A nanobody against a DUF4174 domain-containing protein

Our target is a DUF4174 domain-containing protein from Sphingobacteriaceae, possibly just one domain of it: MKLFHLLIICFSLNVAIYAQNKDNREVILFYPNNKADIASKQLKILSADLAGLSERQIRIIRVVTNSKDFENYSPLKINPNLFTVVLVGKDGGQKFSSNEIITSAKLYDLIDQMPMRKQEMKGKN

Our starting binder is a nanobody of 121 residues: QVQLVESGGGLVQAGGSLRLSCAASGFTGRIDTTWWYRQAPGKEREWVAAIDSSDGETWYADSVKGRFTISRDNAKNTVYLQMNSLKPEDTAVYYCNVWERGRGGQLKKYWGQGTQVTVSA

The predicted pose of the binder on its target:
């Protein structure tokens, strides 16, 4: 049964790779304190369609760039003085960014064209 | 082992200048970005300036724009913060923050020990 144990080890490596993917896509709203109004407007626009967010497994995160929380996001190379909306895929990669407010339709069009999202839609009725 | 050595802090009168240095060594990957942060007594740590190692793009907090300049000496693997027209509000411990990108694209962050800057009225 030594060959069967080697196959189990290979399966364990696949599990480690699988665990790198997140359950959620992230929409991150970066803004300094003096841009909180535009961030609130963006949040309101996206939150108007909770069903569309839930179907696409989207979590909305606010990050004030004048706060300690921003220290964990510096590698995204955003301008911390501006409002920025960033889409991060389940693989942790930045897929989109904008300094302007986006609509839910724009966000969904971006996501629905991604290979991983297309595969998810095949598995749903 | 990775080391970040900060220097150049001290006491200066308002209107004066200081130059902070962050010398980095022991990295096995590429330095991706370098940031200066500061923390004043009783306040959260906040970013001040940043530089991208690949293209030299810089960003400044609005409170320091036009007074502070971040720069990099690639030969010395050292990042500088030139602080001009200093104000008492600039009094803080200044921290260097370096992001290293490994061969697989993974990122690691490192913090220096901090250097005190005190600006007297």

The site centres on target residues 65 to 81, with F70, E71, S74 and P75 in helices and N72 and K77 through N81 in loops. The nanobody's W35, W47, W59 and W99 cover the patch around F70, P75 and P80, while its R45 and D52 form salt bridges with target E71 and K77. Numbering is sequential along each chain and follows no antibody scheme.

Every structure and outcome here is computed rather than measured, with each sequence change judged by how its predicted interface scores. We compare each mutant with the working design, the best so far, and keep its mutations only if it ranks higher.

Mutant 1. We make T33D in CDR1 and S54N in CDR2, and predicted affinity is far lower. T33 has no stable target contact and S54 only grazes target K77, yet the mutant cannot be placed reliably. Those contacts do not explain the drop.

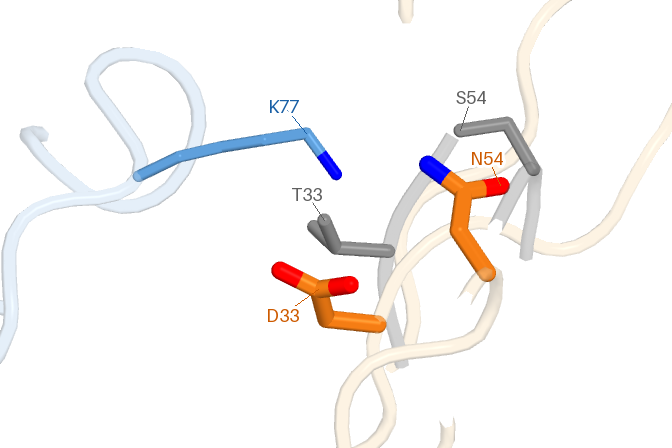
T33D and S54N near target K77, with old side chains gray, new ones orange and target residues blue. Each close-up shows one of several predicted models, with close polar atoms joined by dashes; the text goes by what most predictions agree on, which may be fewer bonds.

Mutant 2. D32Y in CDR1, with W99Y in CDR3, ranks lower. D32 only brushes target K77, but W99 lies against target S74 and P75, and the new complex is uncertain. Tyrosine may cover that proline less well than the broader tryptophan ring, though either mutation could be responsible.

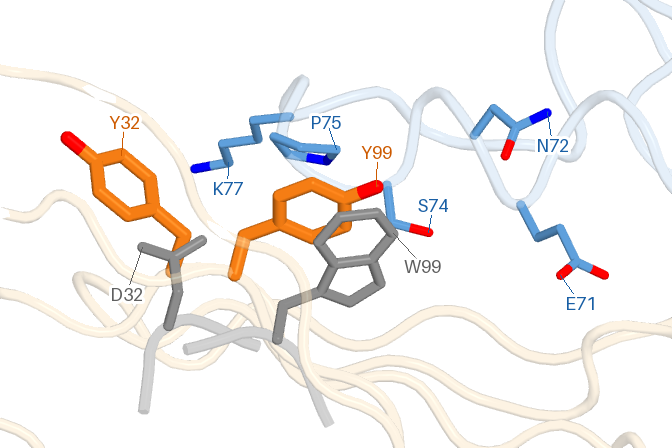
W99Y and D32Y with target E71, N72, S74, P75 and K77.

Mutant 3. Pairing S54L with K109Y in CDR3 gives a design far inferior by the score. S54 contributes little contact, whereas K109 hydrogen-bonds to target N72. No dependable pose emerges, perhaps because a rigid tyrosine cannot reproduce the reach of a flexible lysine.

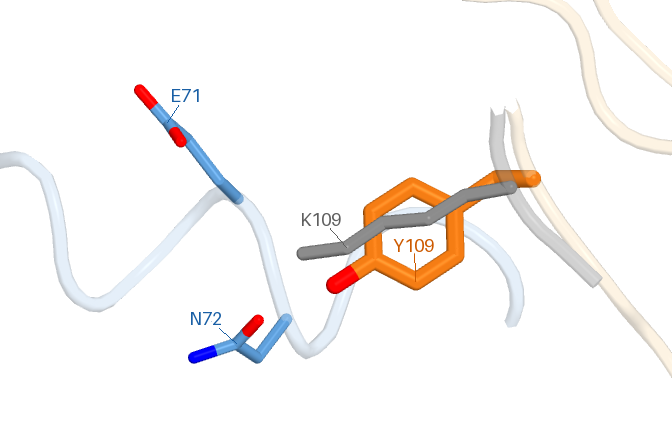
K109Y, overlaid on the earlier pose, beside target E71 and N72.

Mutant 4. With W35M in CDR1 and K109Y, predicted affinity is much lower. W35 spans target F70, S74 and P80, a surface suited to a flat ring that methionine lacks. The binder's position becomes unclear, but with the lysine also gone, we cannot divide the blame.

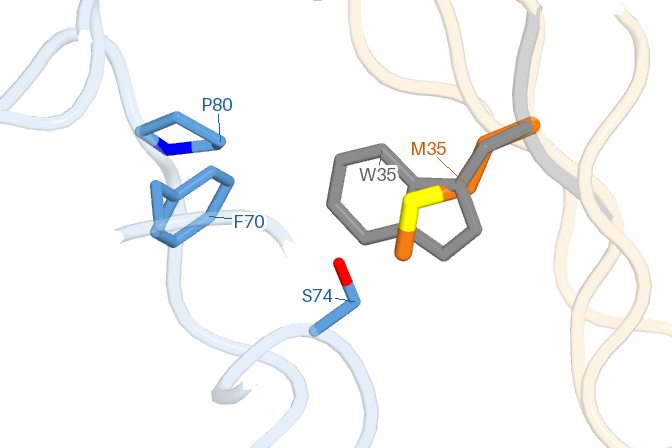
W35M, overlaid on the earlier pose, with target F70, S74 and P80.

Mutant 5. D32L together with D52V in CDR2 ranks higher and becomes the working design. L32 has no lasting target contact. V52 gives up the aspartate's salt bridge but still rests against target K77. The pose shifts, the binder's D55 takes over the bridge, and its W59 gains contact with K77 and I78. Lysine has a hydrocarbon stem and a charged tip, and this arrangement may serve both better.

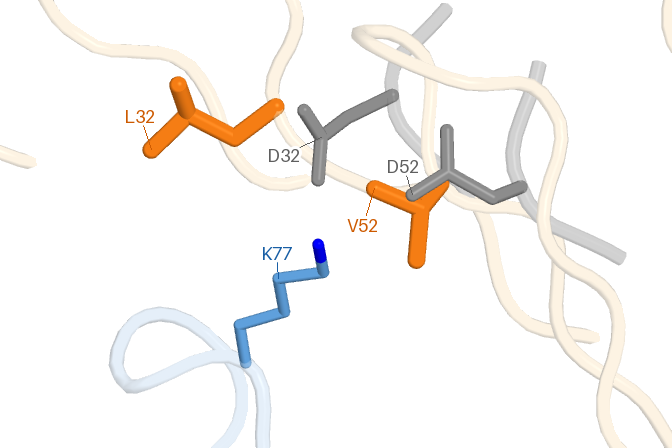
D52V and D32L around target K77.

Mutant 6. Next come W99Q and K109H, and the design ranks far lower. W99 now covers target N72, S74 and P75, with K109 still bonded to N72. The replacements leave no trustworthy pose, plausibly because two neighbouring contacts are disturbed at once.

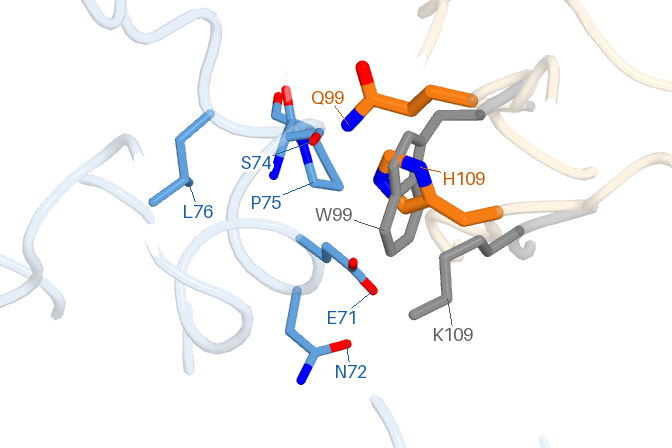
W99Q and K109H, overlaid on the earlier pose, with target E71, N72, S74, P75 and L76.

Mutant 7. Predicted affinity is lower for D55G in CDR2 plus L107R in CDR3. Glycine loses the salt bridge to target K77, and arginine trades the leucine's contact with target P75 for a hydrogen bond to S74. The binder's W47 also picks up target F70, but the gains apparently fall short of the losses.

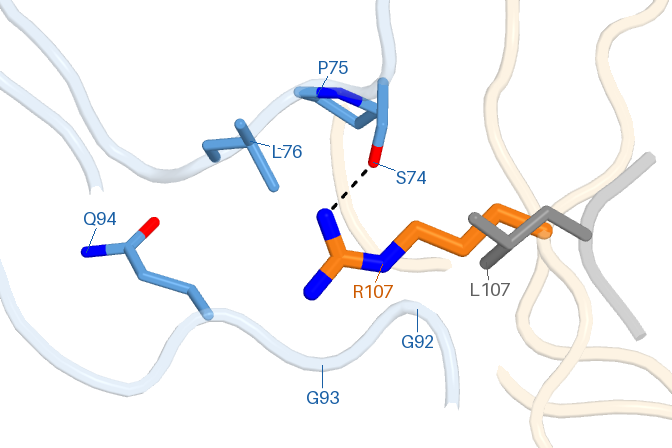
L107R, with the old binder overlaid on the new pose, near target S74, P75, L76 and G92 to Q94.

Mutant 8. W35M, this time with G104L in CDR3, is far inferior by the score. G104 has no regular target contact, while W35 still spans F70, S74 and P80. The pose is again unresolved. Losing the tryptophan is the common thread with mutant 4, although replacing a glycine could also strain the loop.

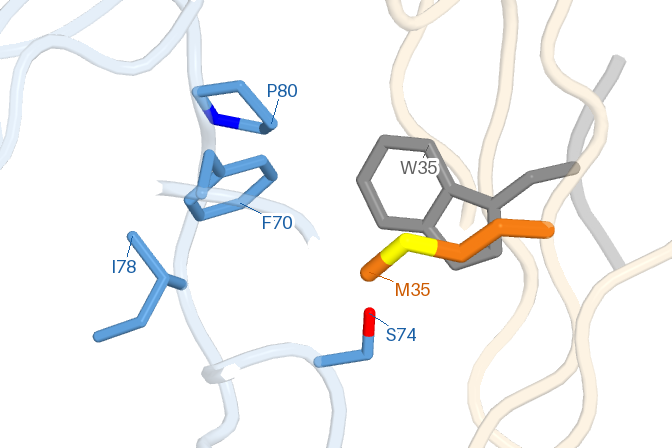
W35M with target F70, S74, I78 and P80.

Mutant 9. We combine T34V in CDR1 with V52D, and it ranks lower. Neither residue at position 34 keeps contact with the target, and the restored aspartate only skims target K77, where valine sits against it. The pose shifts, with the binder's E44 bonding to the backbone of target K68 and W47 meeting F70. This fits a preference for valine at 52, without isolating it.

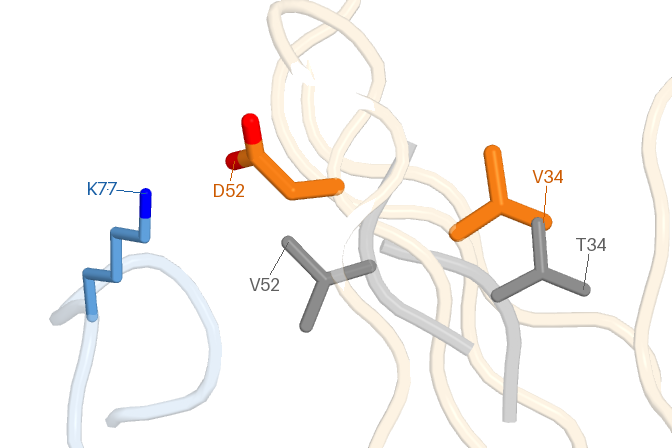
V52D and T34V with target K77.

Mutant 10. W59I in CDR2 and G105Y in CDR3 leave predicted affinity much lower. W59 lies along target K77, I78, N79 and P80, while G105 just reaches target Y18. No convincing pose remains. Isoleucine is hydrophobic but probably too compact for that stretch, and the added tyrosine may also interfere.

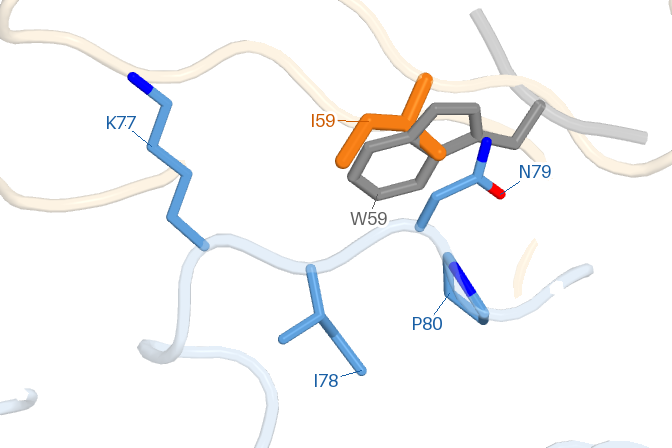
W59I beside target K77, I78, N79 and P80.

Mutant 11. The W59Y and W99S combination ranks far lower. These tryptophans cover target K77 to P80 and the surface around P75, respectively, and without them the complex is uncertain. Serine removes so much bulk that we learn little about whether tyrosine alone could serve at 59.

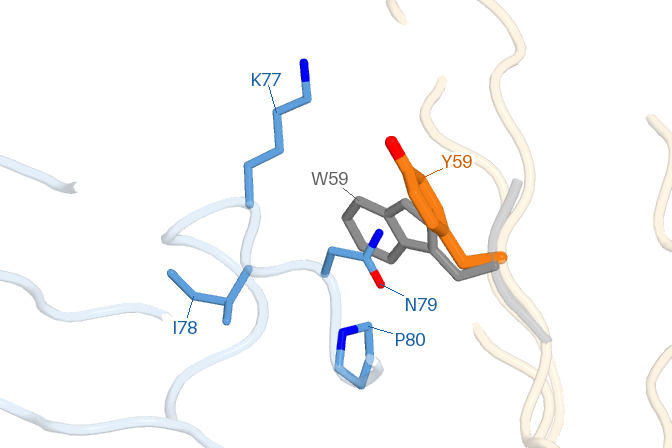
W59Y, overlaid on the earlier pose, with target K77 through P80.

Mutant 12. S54D with L107Y is superior by the score, so both join the working design. Position 54 goes from no stable contact to a salt bridge with target K77. Y107 keeps the leucine's contact with target P75, offering an aromatic face of the kind proline often favors. The binder's W35 adds a hydrogen bond to target S74, and its K108 meets target V15. Either mutation may contribute.

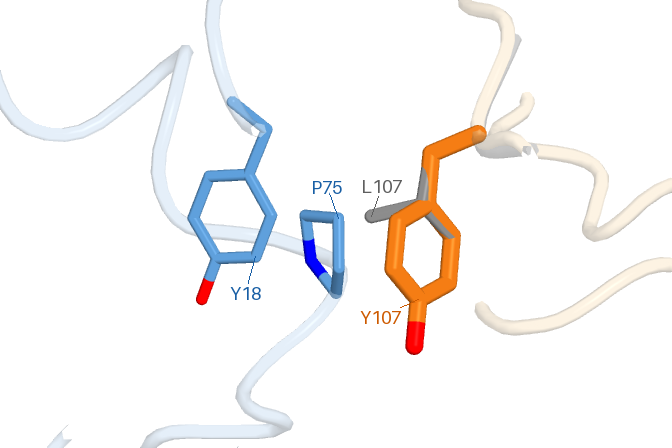
L107Y, with the old binder overlaid on the new pose, near target Y18 and P75.

Mutant 13. For E57T in CDR2 and Y107L, predicted affinity is far lower. The binder loses only a glancing contact between E57 and target N79, and leucine still meets target P75. Losing the aromatic ring or the negative charge may matter, but the contacts do not account for so large a fall.

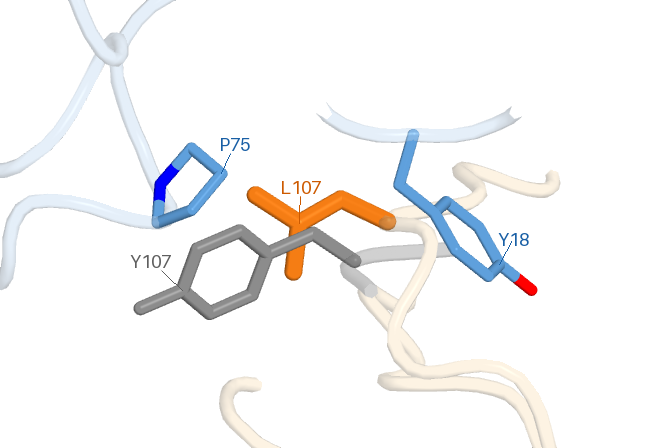
Y107L with target Y18 and P75.

Mutant 14. W59N plus W99N ranks far below the working design. Small polar amides replace the rings covering target K77 to P80 and N72, S74 and P75, and the pose is no longer well defined. As with the other replacements at these positions, lost surface area is a likely cause.

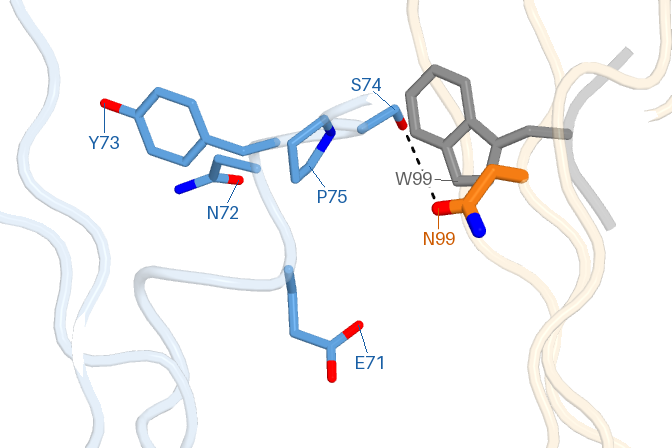
W99N with target E71 through P75.

Mutant 15. R30A in CDR1, paired with Y107N, is inferior by the score. Position 30 stays clear of steady contact, and asparagine still touches target P75. The binder's Y37 gains a hydrogen bond to target S74, but W35 loses its own, and K108 leaves target V15. Alongside mutant 13, this suggests that tyrosine offers more at 107 than mere contact.

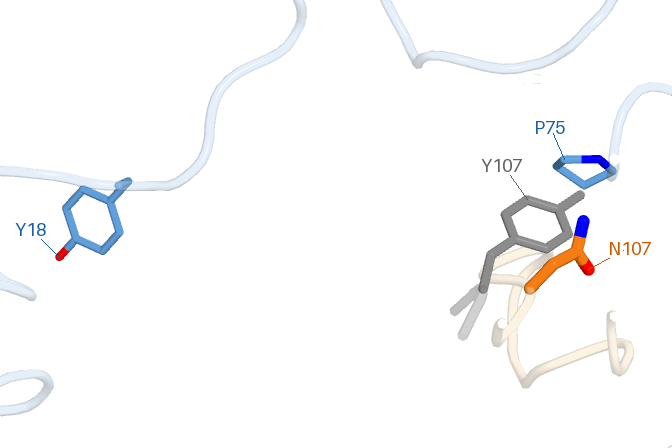
Y107N with target Y18 and P75.

Mutant 16. With L32D and S53A in CDR1 and CDR2, predicted affinity is higher, and we keep both. L32 only grazes target P75, whereas D32 forms a salt bridge with target K77. Position 53 has no persistent contact either way. D54 loses its bridge to K77, and K108 its contact with target V15. The starting aspartate at 32 hardly reached this lysine, so its value seems to depend on the surrounding residues and pose.

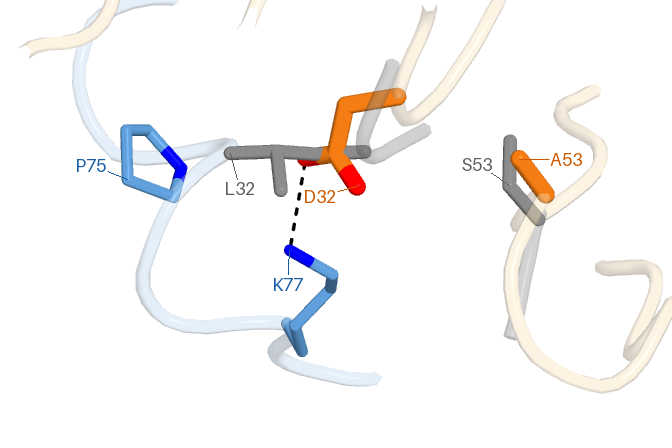
L32D and S53A with target P75 and K77.

The best design overall is mutant 16: QVQLVESGGGLVQAGGSLRLSCAASGFTGRIDTTWWYRQAPGKEREWVAAIVADDGETWYADSVKGRFTISRDNAKNTVYLQMNSLKPEDTAVYYCNVWERGRGGQYKKYWGQGTQVTVSA

It differs from the start by D52V, S53A, S54D and L107Y, ranks far higher, and has a confidently predicted interface.

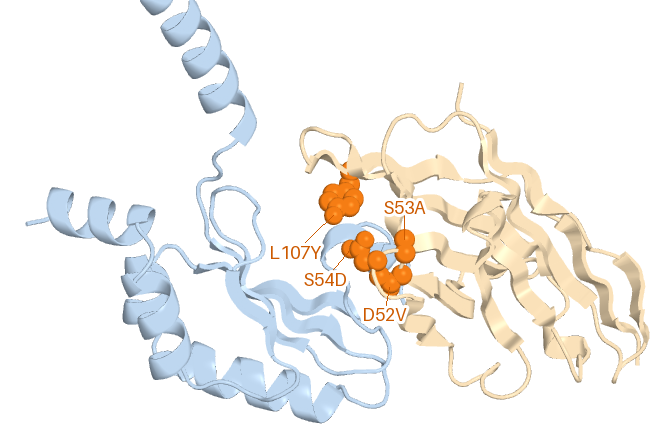
The final complex, with the target pale blue, the binder pale orange and side chains that differ from the start as orange spheres.

So what does this target want? The predictions favor broad aromatic side chains over its prolines: the binder's W35 on target F70, S74 and P80, W59 along K77 to P80, and W99 and Y107 on P75. At target K77 they favor nonpolar contact from V52 and a nearby aspartate, supplied at different stages by positions 52, 55, 54 and finally 32. They also favor keeping K109 for its hydrogen bond to target N72.

The framework, which we never mutate, completes the modelled interface. Its Y37, R45 and W111 surround target E71, with R45 forming a salt bridge despite lying near the like-charged K68, while W47 and Y60 meet target N81.

The predictions argue against shrinking the tryptophans at 35, 59 and 99, replacing K109, or giving up the ring at 107. Because the mutations always come in pairs, these preferences remain inferences about each position.